Mutating a minibinder against an Erythrobacter DUF3617 family protein

The site on this DUF3617 family protein from Erythrobacter mixes nonpolar side chains with charged ones and exposed backbone. A binder has to cover the greasy surface without crowding it or depriving buried polar groups of partners. The structures, and all gains, losses and neutral effects described here, are computed rather than measured.

Target sequence: MKKSIFALCLVALLTTAHGLTPTHAESTAGNLIELKSGTWKADIKLLNLASQTVVQTSEAKLCASDQITSFDQIEKVFLNKYLEAGCSLSDREFNSLNNVTILKAKMTCGALSGPISIASGNNDIKVGVEMSGDPGNGVVVGKDMKTNFDWQHVANEC

Starting binder, 63 residues: MIEFDPEFQRRMRRQLDRLLEKMEREGTAPQEDIMRILFLIPILILAGEPEMVAVMNRVVRSV

Computed backbone of the complex, before any changes:
């Protein structure tokens, strides 16, 4: 096979079509993720990583009006409000294994930045956010804090 | 498209406003209050509240 089509050389590694493609995280059909529309509940927890405690919890009910069927839609659904607010993503890493899809990236929102992760299964989505900032006065704001979102699908309609 | 329950959004905004008012009144905030502010801001951004990055930047500069 010629090298120009070897990224799509499903033959050699279509026995590996189930494997990871780290340089190109998208499948041909765009059906790598299936997130149901309808009612989702989110358990939201603020963690202090230094003391290993849960500082605060909240529970939200959400309506998702669209089914998500591709990797490109994860950013649109979960991060679009952050991007519209002026946040940005860099260092994207995307992996899919055993029907679990994980997006990792660095998010920057004004004076804060840090890693985010989105792990998506069929009926649940786990988001982790650890943002901190150094205003240059020797104190790191947001140090050792993590916010976890645990989203669960609970109904097919809102 | 993801839409939060409007009552949830209002509750989170009220919590943020109370914490910001306390910080401005006292001129400082304990670490736990800062953590709670930084917890609420991303939730409110996701819910569609405007100007939250600007609020976040102000908090960071105040610490």
């Amino acid at each position: 096979m010629k090298k120009s089509i070897f990224a799509l050389c499903l033959v050699a590694l279509l026995t590996t079509a189930h494997g990871l493609t780290p340089t190109h995280a998208e499948s041909t059909a765009g059906n790598l993720i299936e997130l149901k529309s309808g009612t989702w509940k989110a358990d939201i927890k603020l963690l202090n990583l230094a003391s290993q405690t849960v500082v605060q919890t909240s529970e939200a009910k959400l309506c998702a009006s669209d089914q998500i069927t591709s990797f490109d839609q994860i950013e649109k659904v979960f991060l679009n409000k952050y991007l519209e607010a002026g946040c940005s993503l860099s260092d994207r890493e995307f992996n899919s294994l055993n029907n679990v899809t994980i997006l990792k990236a660095k998010m920057t929102c004004g004076a804060l930045s840090g890693p985010i992760s989105i792990a998506s299964g069929n009926n649940d989505i786990k988001v982790g956010v650890e943002m901190s900032g150094d205003p240059g006065n020797g104190v790191v704001v947001g140090k050792d804090m993590k916010t976890n979102f645990d989203w669960q699908h609970v109904a097919n309609e809102c | 498209m993801i839409e939060f329950d409007p009552e949830f959004q209002r509750r989170m905004r009220r919590q943020l406003d109370r914490l910001l008012e306390k910080m401005e009144r006292e001129g400082t905030a304990p670490q736990e209050d800062i953590m709670r502010i930084l917890f609420l801001i991303p939730i409110l951004i996701l819910a569609g509240e405007p100007e939250m990055v600007a609020v976040m930047n102000r908090v960071v500069r105040s610490v």

The binder begins with a short strand that pairs with the target backbone around C63. Its first helix touches target E59 and A60, its second lies across the target's strands and reaches Y82, and its third covers target C109 and L112. Each design is compared with the parent sequence, the best so far, which changes only when a design beats it. Mutations always refer to the binder.

Design 1. The predicted affinity conferred by F4->L + D5->M + M56->D + V60->I trails that of the parent sequence by far. No reliable pose emerges. The parent's M56 rests on target C109 and L112, so burying aspartate there is a plausible cost, though the other mutations could contribute.

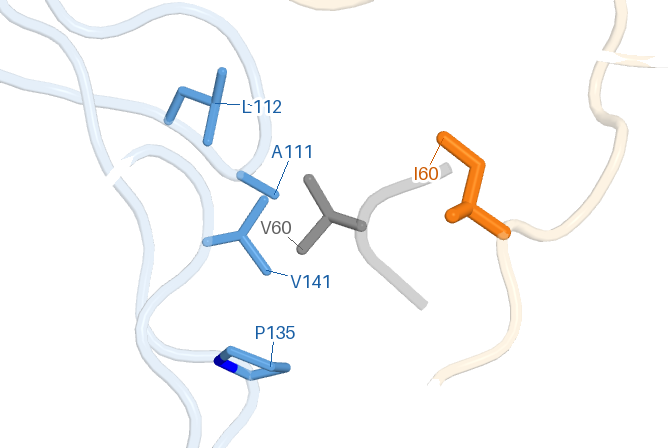
V60->I, overlaid on the parent's pose, with the old side chain gray, the new one orange and target A111, L112, P135 and V141 blue. These views use one predicted model apiece and draw its polar contacts as dashes; only those that persist from model to model count as bonds in the text.

Design 2. M1->V + I34->V + I45->K on the target: a large predicted impairment. The pose shifts, position 1 loses its backbone hydrogen bonds to target S65 and D66, and position 34 still only grazes target V141. Where I45 lies against target K81 and Y82, lysine merely brushes K81, perhaps reflecting repulsion between like charges.

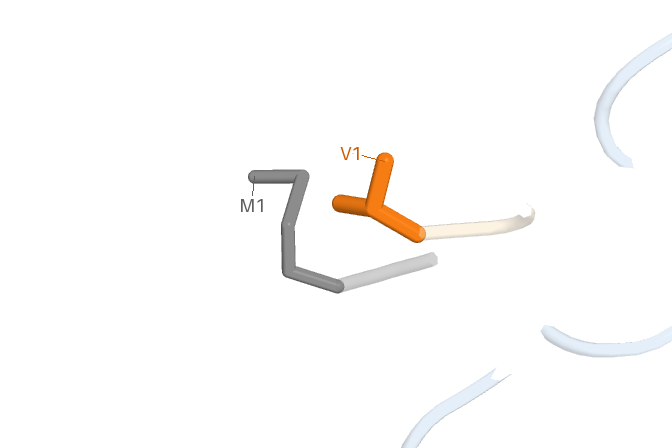
M1->V, with the old binder overlaid on the new pose and no target residue near enough to draw.

Design 3. For the E32->A variant, we'd expect binding on par with the parent's. Neither side chain at this second-helix position holds a steady target contact, which probably explains the indifference.

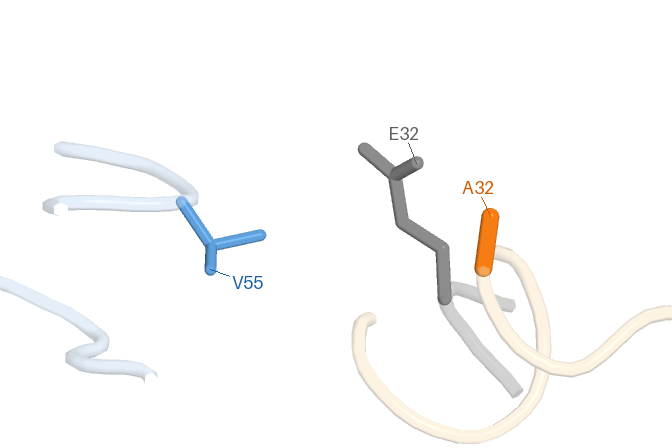
E32->A near target V55.

Design 4. The modelled effect of L38->V on binding is detrimental. In the second helix, leucine spans target L112 and M145, whereas the shorter valine keeps only M145. The binder's strand also changes its pairing, so lost reach may be only part of the reason.

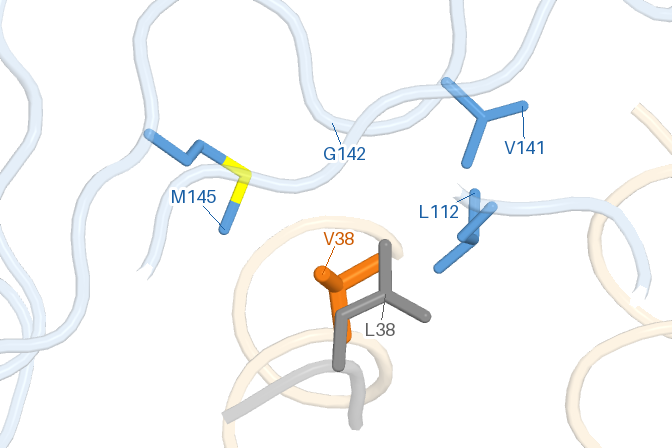
L38->V with target L112, V141, G142 and M145.

Design 5. The short version for E3->V + F8->L + F39->L + M56->F: no predicted change. The pose shifts, position 3 pairs with target K61 instead of C63, and position 8 moves to target S58. L39 keeps target L46 but trades its other partners for V55 and M145, while F56 keeps target L112 and swaps C109 for S132 and G133. Gains and losses may cancel.

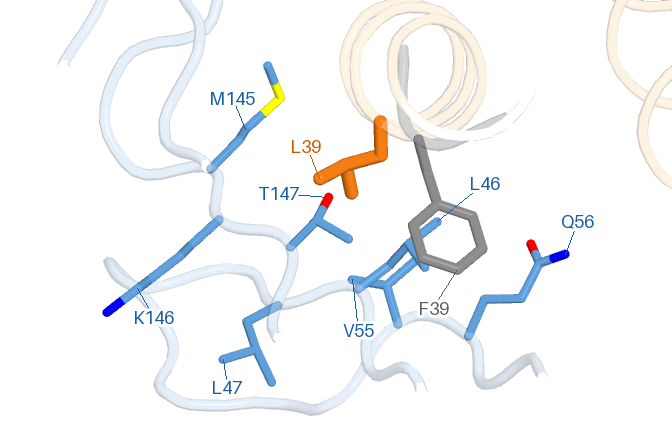
F39->L with target L46, V55, Q56, M145 and T147.

Design 6. The predicted affinity conferred by Q15->E + P30->S + V63->A exceeds that of the parent sequence. Neither E15 nor S30 has a steady target contact, and the terminal A63 keeps its backbone hydrogen bond to target N137 while releasing V141. Elsewhere, binder F39 gains target T57 and binder P42 gains target F149, but binder L38 loosens. These contacts do not clearly explain the gain. All three mutations enter the parent sequence.

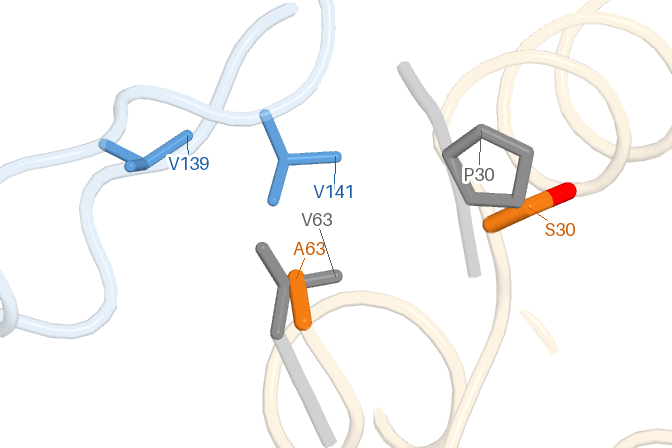
V63->A and P30->S, with target V139 and V141.

Design 7. L38->F on the target: a predicted impairment. Leucine now only skims the surface, while phenylalanine presses on target L112, V141, G142 and M145. However, binder I45 and V53 lose target A85 and G86, respectively. The ring may gain local contact at the expense of the fit elsewhere.

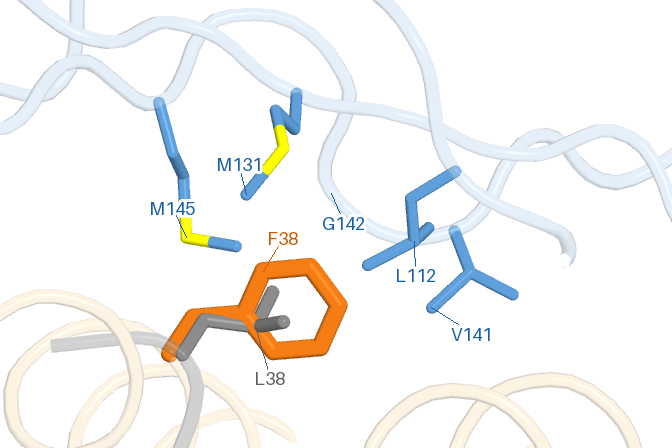
L38->F with target L112, M131, V141, G142 and M145.

Design 8. For the L38->V + F39->N + V60->E variant, we'd expect binding to be much weaker than the parent's. The pose shifts, with V38 against target L112 and G142. N39 touches only target L46 and M145, abandoning the ring's broad footprint, and E60 loses target L112 and V141. Polar groups probably suit these greasy patches poorly, although L38->V is also unfavorable alone in design 4.

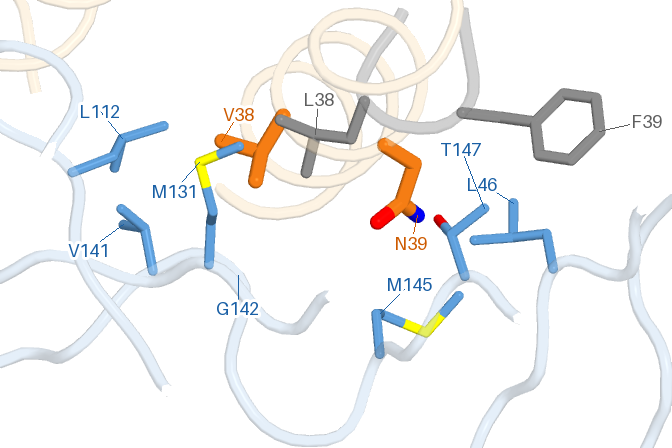
F39->N and L38->V with target L46, L112, V141, M145 and T147.

Design 9. The computed effect of D5->W + I43->W + M56->W on binding is strongly detrimental. The complex has no dependable pose. In the parent, D5 pairs with target K61 through its backbone, I43 meets target I44 and F149, and M56 meets target C109, L112 and M131. Tryptophan may be too bulky for one or more of these places.

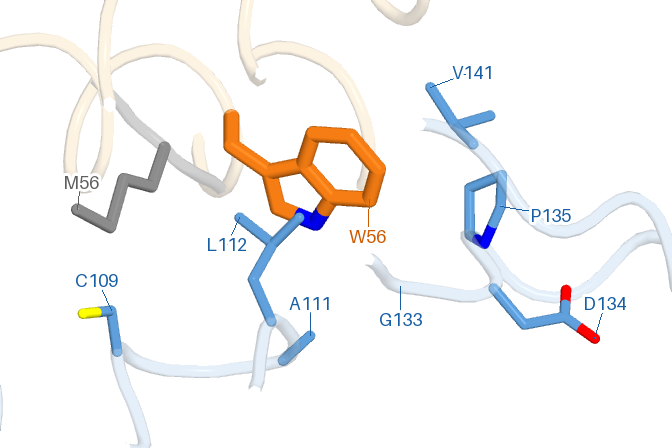
M56->W with target C109, A111, L112, P135 and V141.

Design 10. The short version for F8->S: worse predicted binding. The phenylalanine in the first helix covers target A60, while serine makes no lasting contact. A small polar group presumably cannot replace that nonpolar cover.

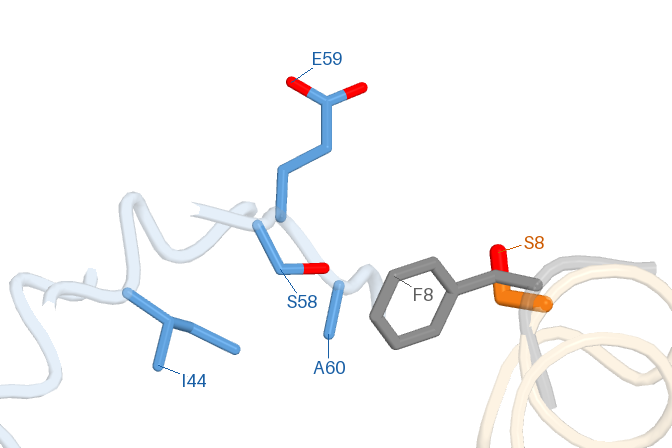
F8->S with target I44, S58, E59 and A60.

Design 11. The predicted affinity conferred by P50->K roughly equals that of the parent sequence. This third-helix position has no steady target partner as either proline or lysine, so the new charge appears to add little.

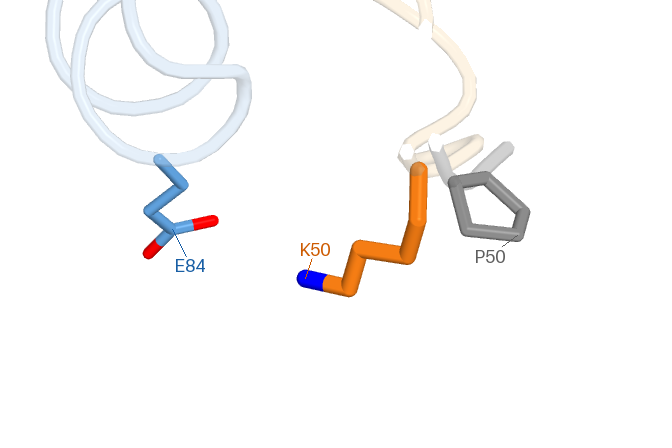
P50->K near target E84.

Design 12. L46->M on the target: a predicted wash. Both side chains extend from the second helix to target F78 and Y82, with methionine exchanging target F149 for W151. A flexible nonpolar chain of similar size seems to serve this aromatic pocket equally well.

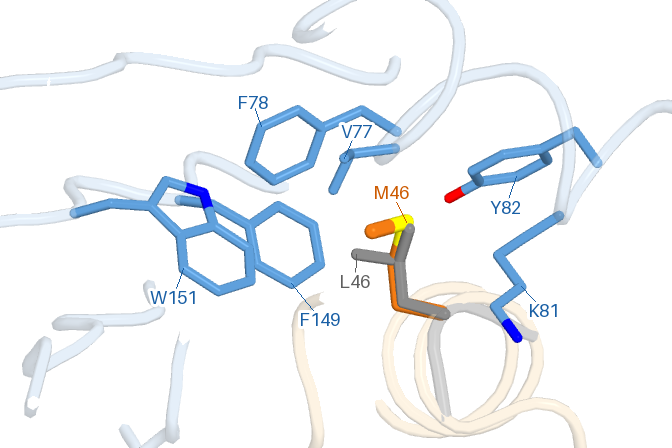
L46->M with target F78, Y82, F149 and W151.

Design 13. For the E3->F + L46->F + A63->Y variant, we'd expect far weaker binding than the parent's. F3 preserves the backbone pairing with target C63. F46 reaches target L62 and W151 but loses Y82 and F149, and Y63 trades the hydrogen bond to target N137 for contact with V139 and V141. A rigid ring may fit position 46 badly, but that mutation is not isolated.

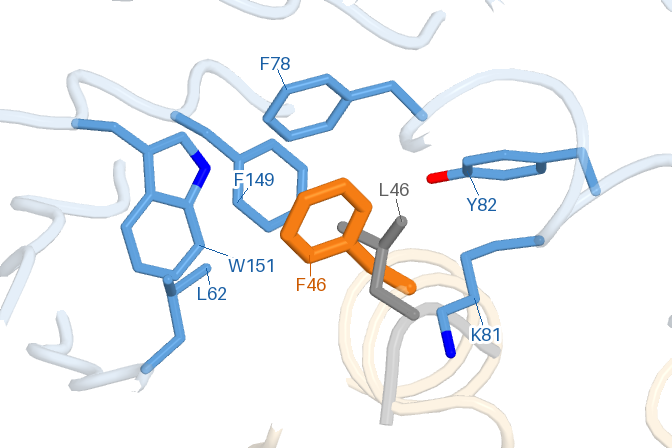
L46->F with target L62, F78, Y82, F149 and W151.

Design 14. The modelled effect of E3->M + L46->E + N57->Q + A63->F on binding is severely detrimental. No pose can be trusted. Glutamate at position 46 would face the target's aromatic pocket, a likely penalty, and lengthening N57 could disturb its hydrogen bond to the backbone of target A111.

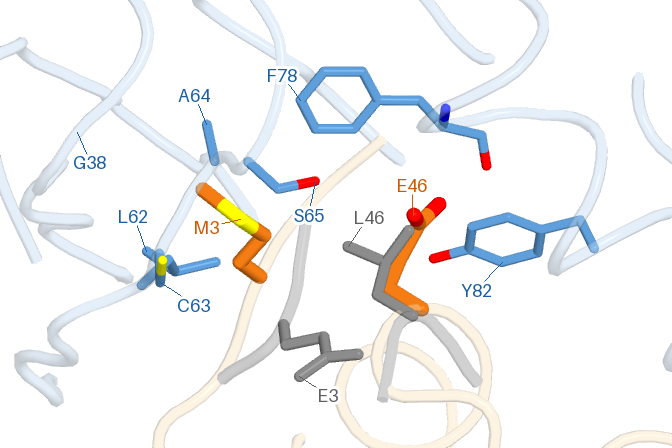
L46->E and E3->M, overlaid on the parent's pose, with target L62, C63, F78 and Y82.

Design 15. The short version for I43->V: weaker predicted binding. Valine still touches target I44 and F149, but binder F39 loses target T57. Removing a methyl group may loosen the seating of the second helix even though the immediate partners stay the same.

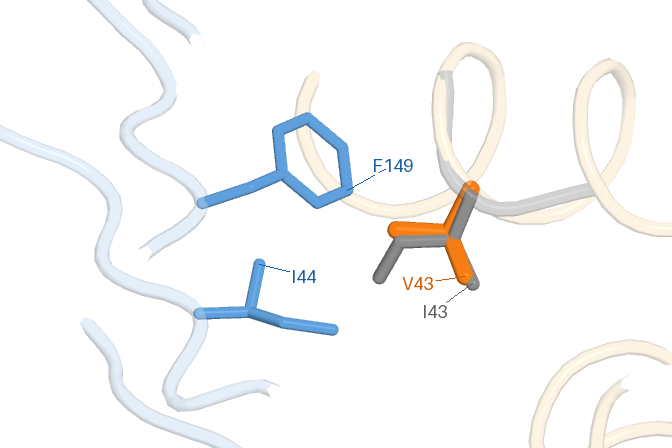
I43->V with target I44 and F149.

Design 16. The predicted affinity conferred by M35->F trails that of the parent sequence. Methionine bridges target V55 and M145 from the second helix, whereas phenylalanine retains only M145. The stiff ring probably cannot follow the surface as the flexible chain does.

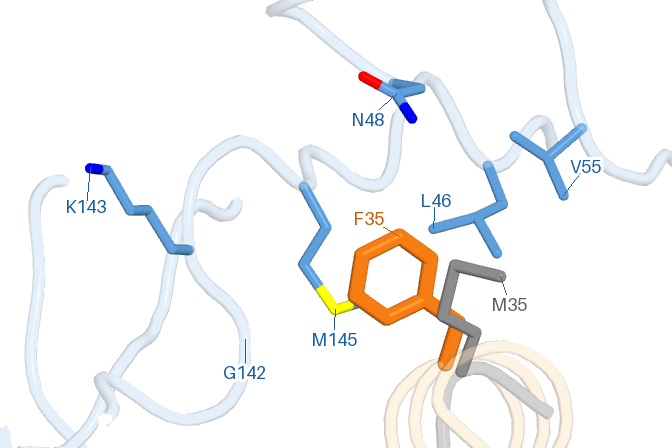
M35->F with target L46, N48, V55 and M145.

Design 17. F8->L + I45->Y + L46->M on the target: a major predicted impairment. No convincing pose remains. L46->M is neutral alone and F8->L appears in the neutral design 5, so suspicion falls on I45->Y. Tyrosine may crowd target K81, Y82 and A85, where isoleucine sits.

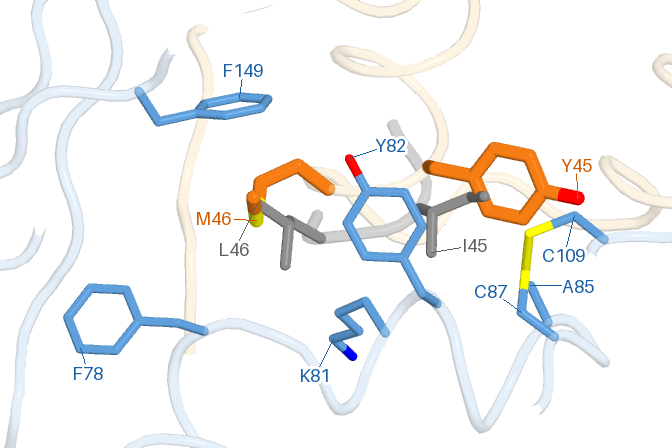
L46->M and I45->Y with target F78, K81, Y82, A85 and F149.

Design 18. For the P42->F variant, we'd expect binding to be stronger than the parent's. Proline, in the second helix, touches target F149 and makes a backbone hydrogen bond to target Y82. Phenylalanine keeps both and adds packing against target Y82, M107, V129, M131 and T147, apparently filling a hydrophobic pocket that proline leaves largely empty. The binder's strand also shifts, pairing M1 with target C63 and E3 with target K61. The mutation joins the parent sequence.

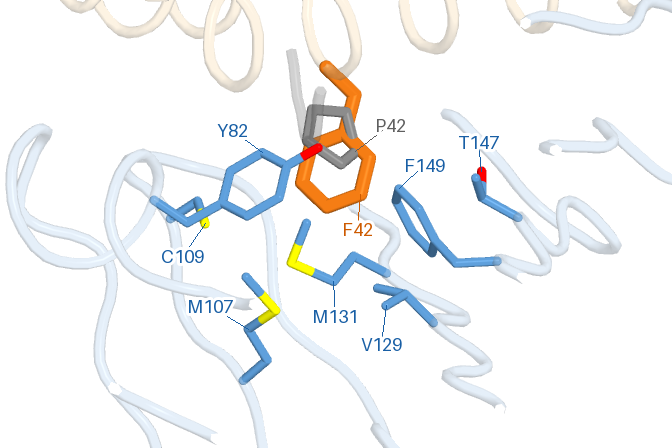
P42->F with target Y82, M107, V129, M131, T147 and F149.

Design 19. The computed effect of F4->L + F8->L + M12->H + P50->K on binding is favorable. L4 keeps target A60 but loses E59, and L8 only brushes target S58 and E59. H12 forms a hydrogen bond to target S58, which methionine merely grazes, and K50 adds target E84 to proline's contact with A85. These polar encounters may help, but no mutation can claim the credit alone, and P50->K by itself is neutral on an earlier parent. All four are kept.

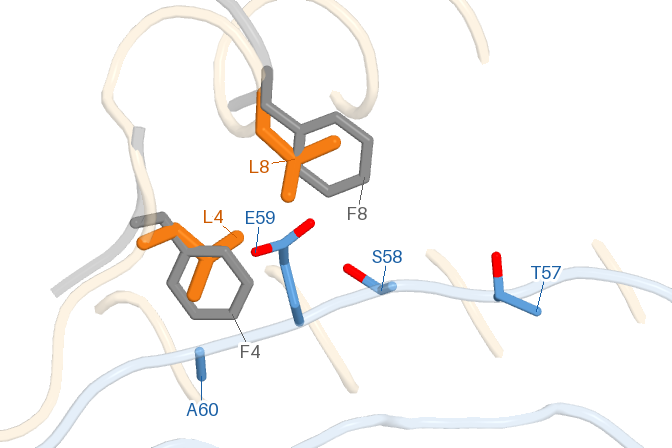
F4->L and F8->L with target T57, S58, E59 and A60.

Design 19 is the best overall and is predicted to bind far better than the starting binder, with a confidently modelled interface. It carries F4->L + F8->L + M12->H + Q15->E + P30->S + P42->F + P50->K + V63->A.

Final binder: MIELDPELQRRHRRELDRLLEKMEREGTASQEDIMRILFLIFILILAGEKEMVAVMNRVVRSA

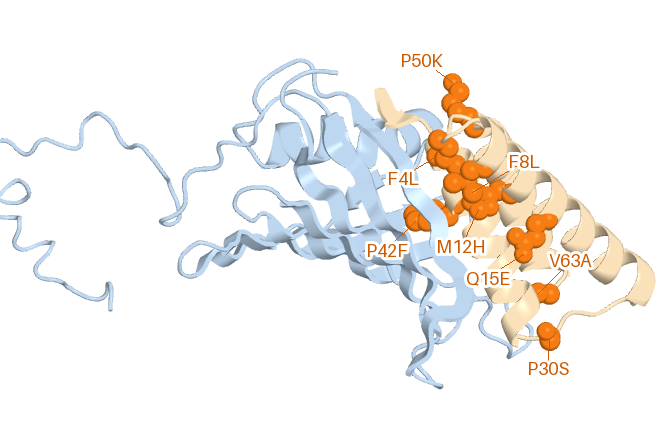
The final complex, with the target pale blue, the binder pale orange and side chains that differ from the start as orange spheres.

The predictions favor a closely fitted nonpolar face on the binder's second helix. The clearest gain is phenylalanine at position 42, in the pocket lined by target Y82, M107, V129, M131 and F149. Around it, they favor flexible methionine at 35, leucine at 38, isoleucine at 43, and leucine or methionine at 46. Binder F39, I45, M56 and V60 extend this face, although they are varied only in combinations.

At the edges, the best model pairs the binder's strand with the backbone of target K61 and C63, and hydrogen-bonds binder H12 to target S58, binder E15 and R36 to target Q56, and binder N57 to target A111. Position 8 appears to prefer a sizeable nonpolar residue, while 32 and 50 tolerate the substitutions tried.

The predictions disfavor trimming positions 38 and 43 to valine or placing rings at 35 and 38. With less certainty, they also argue against charges at 45, 46, 56 and 60, asparagine at 39, and more aromatic bulk at 43, 45 and 46.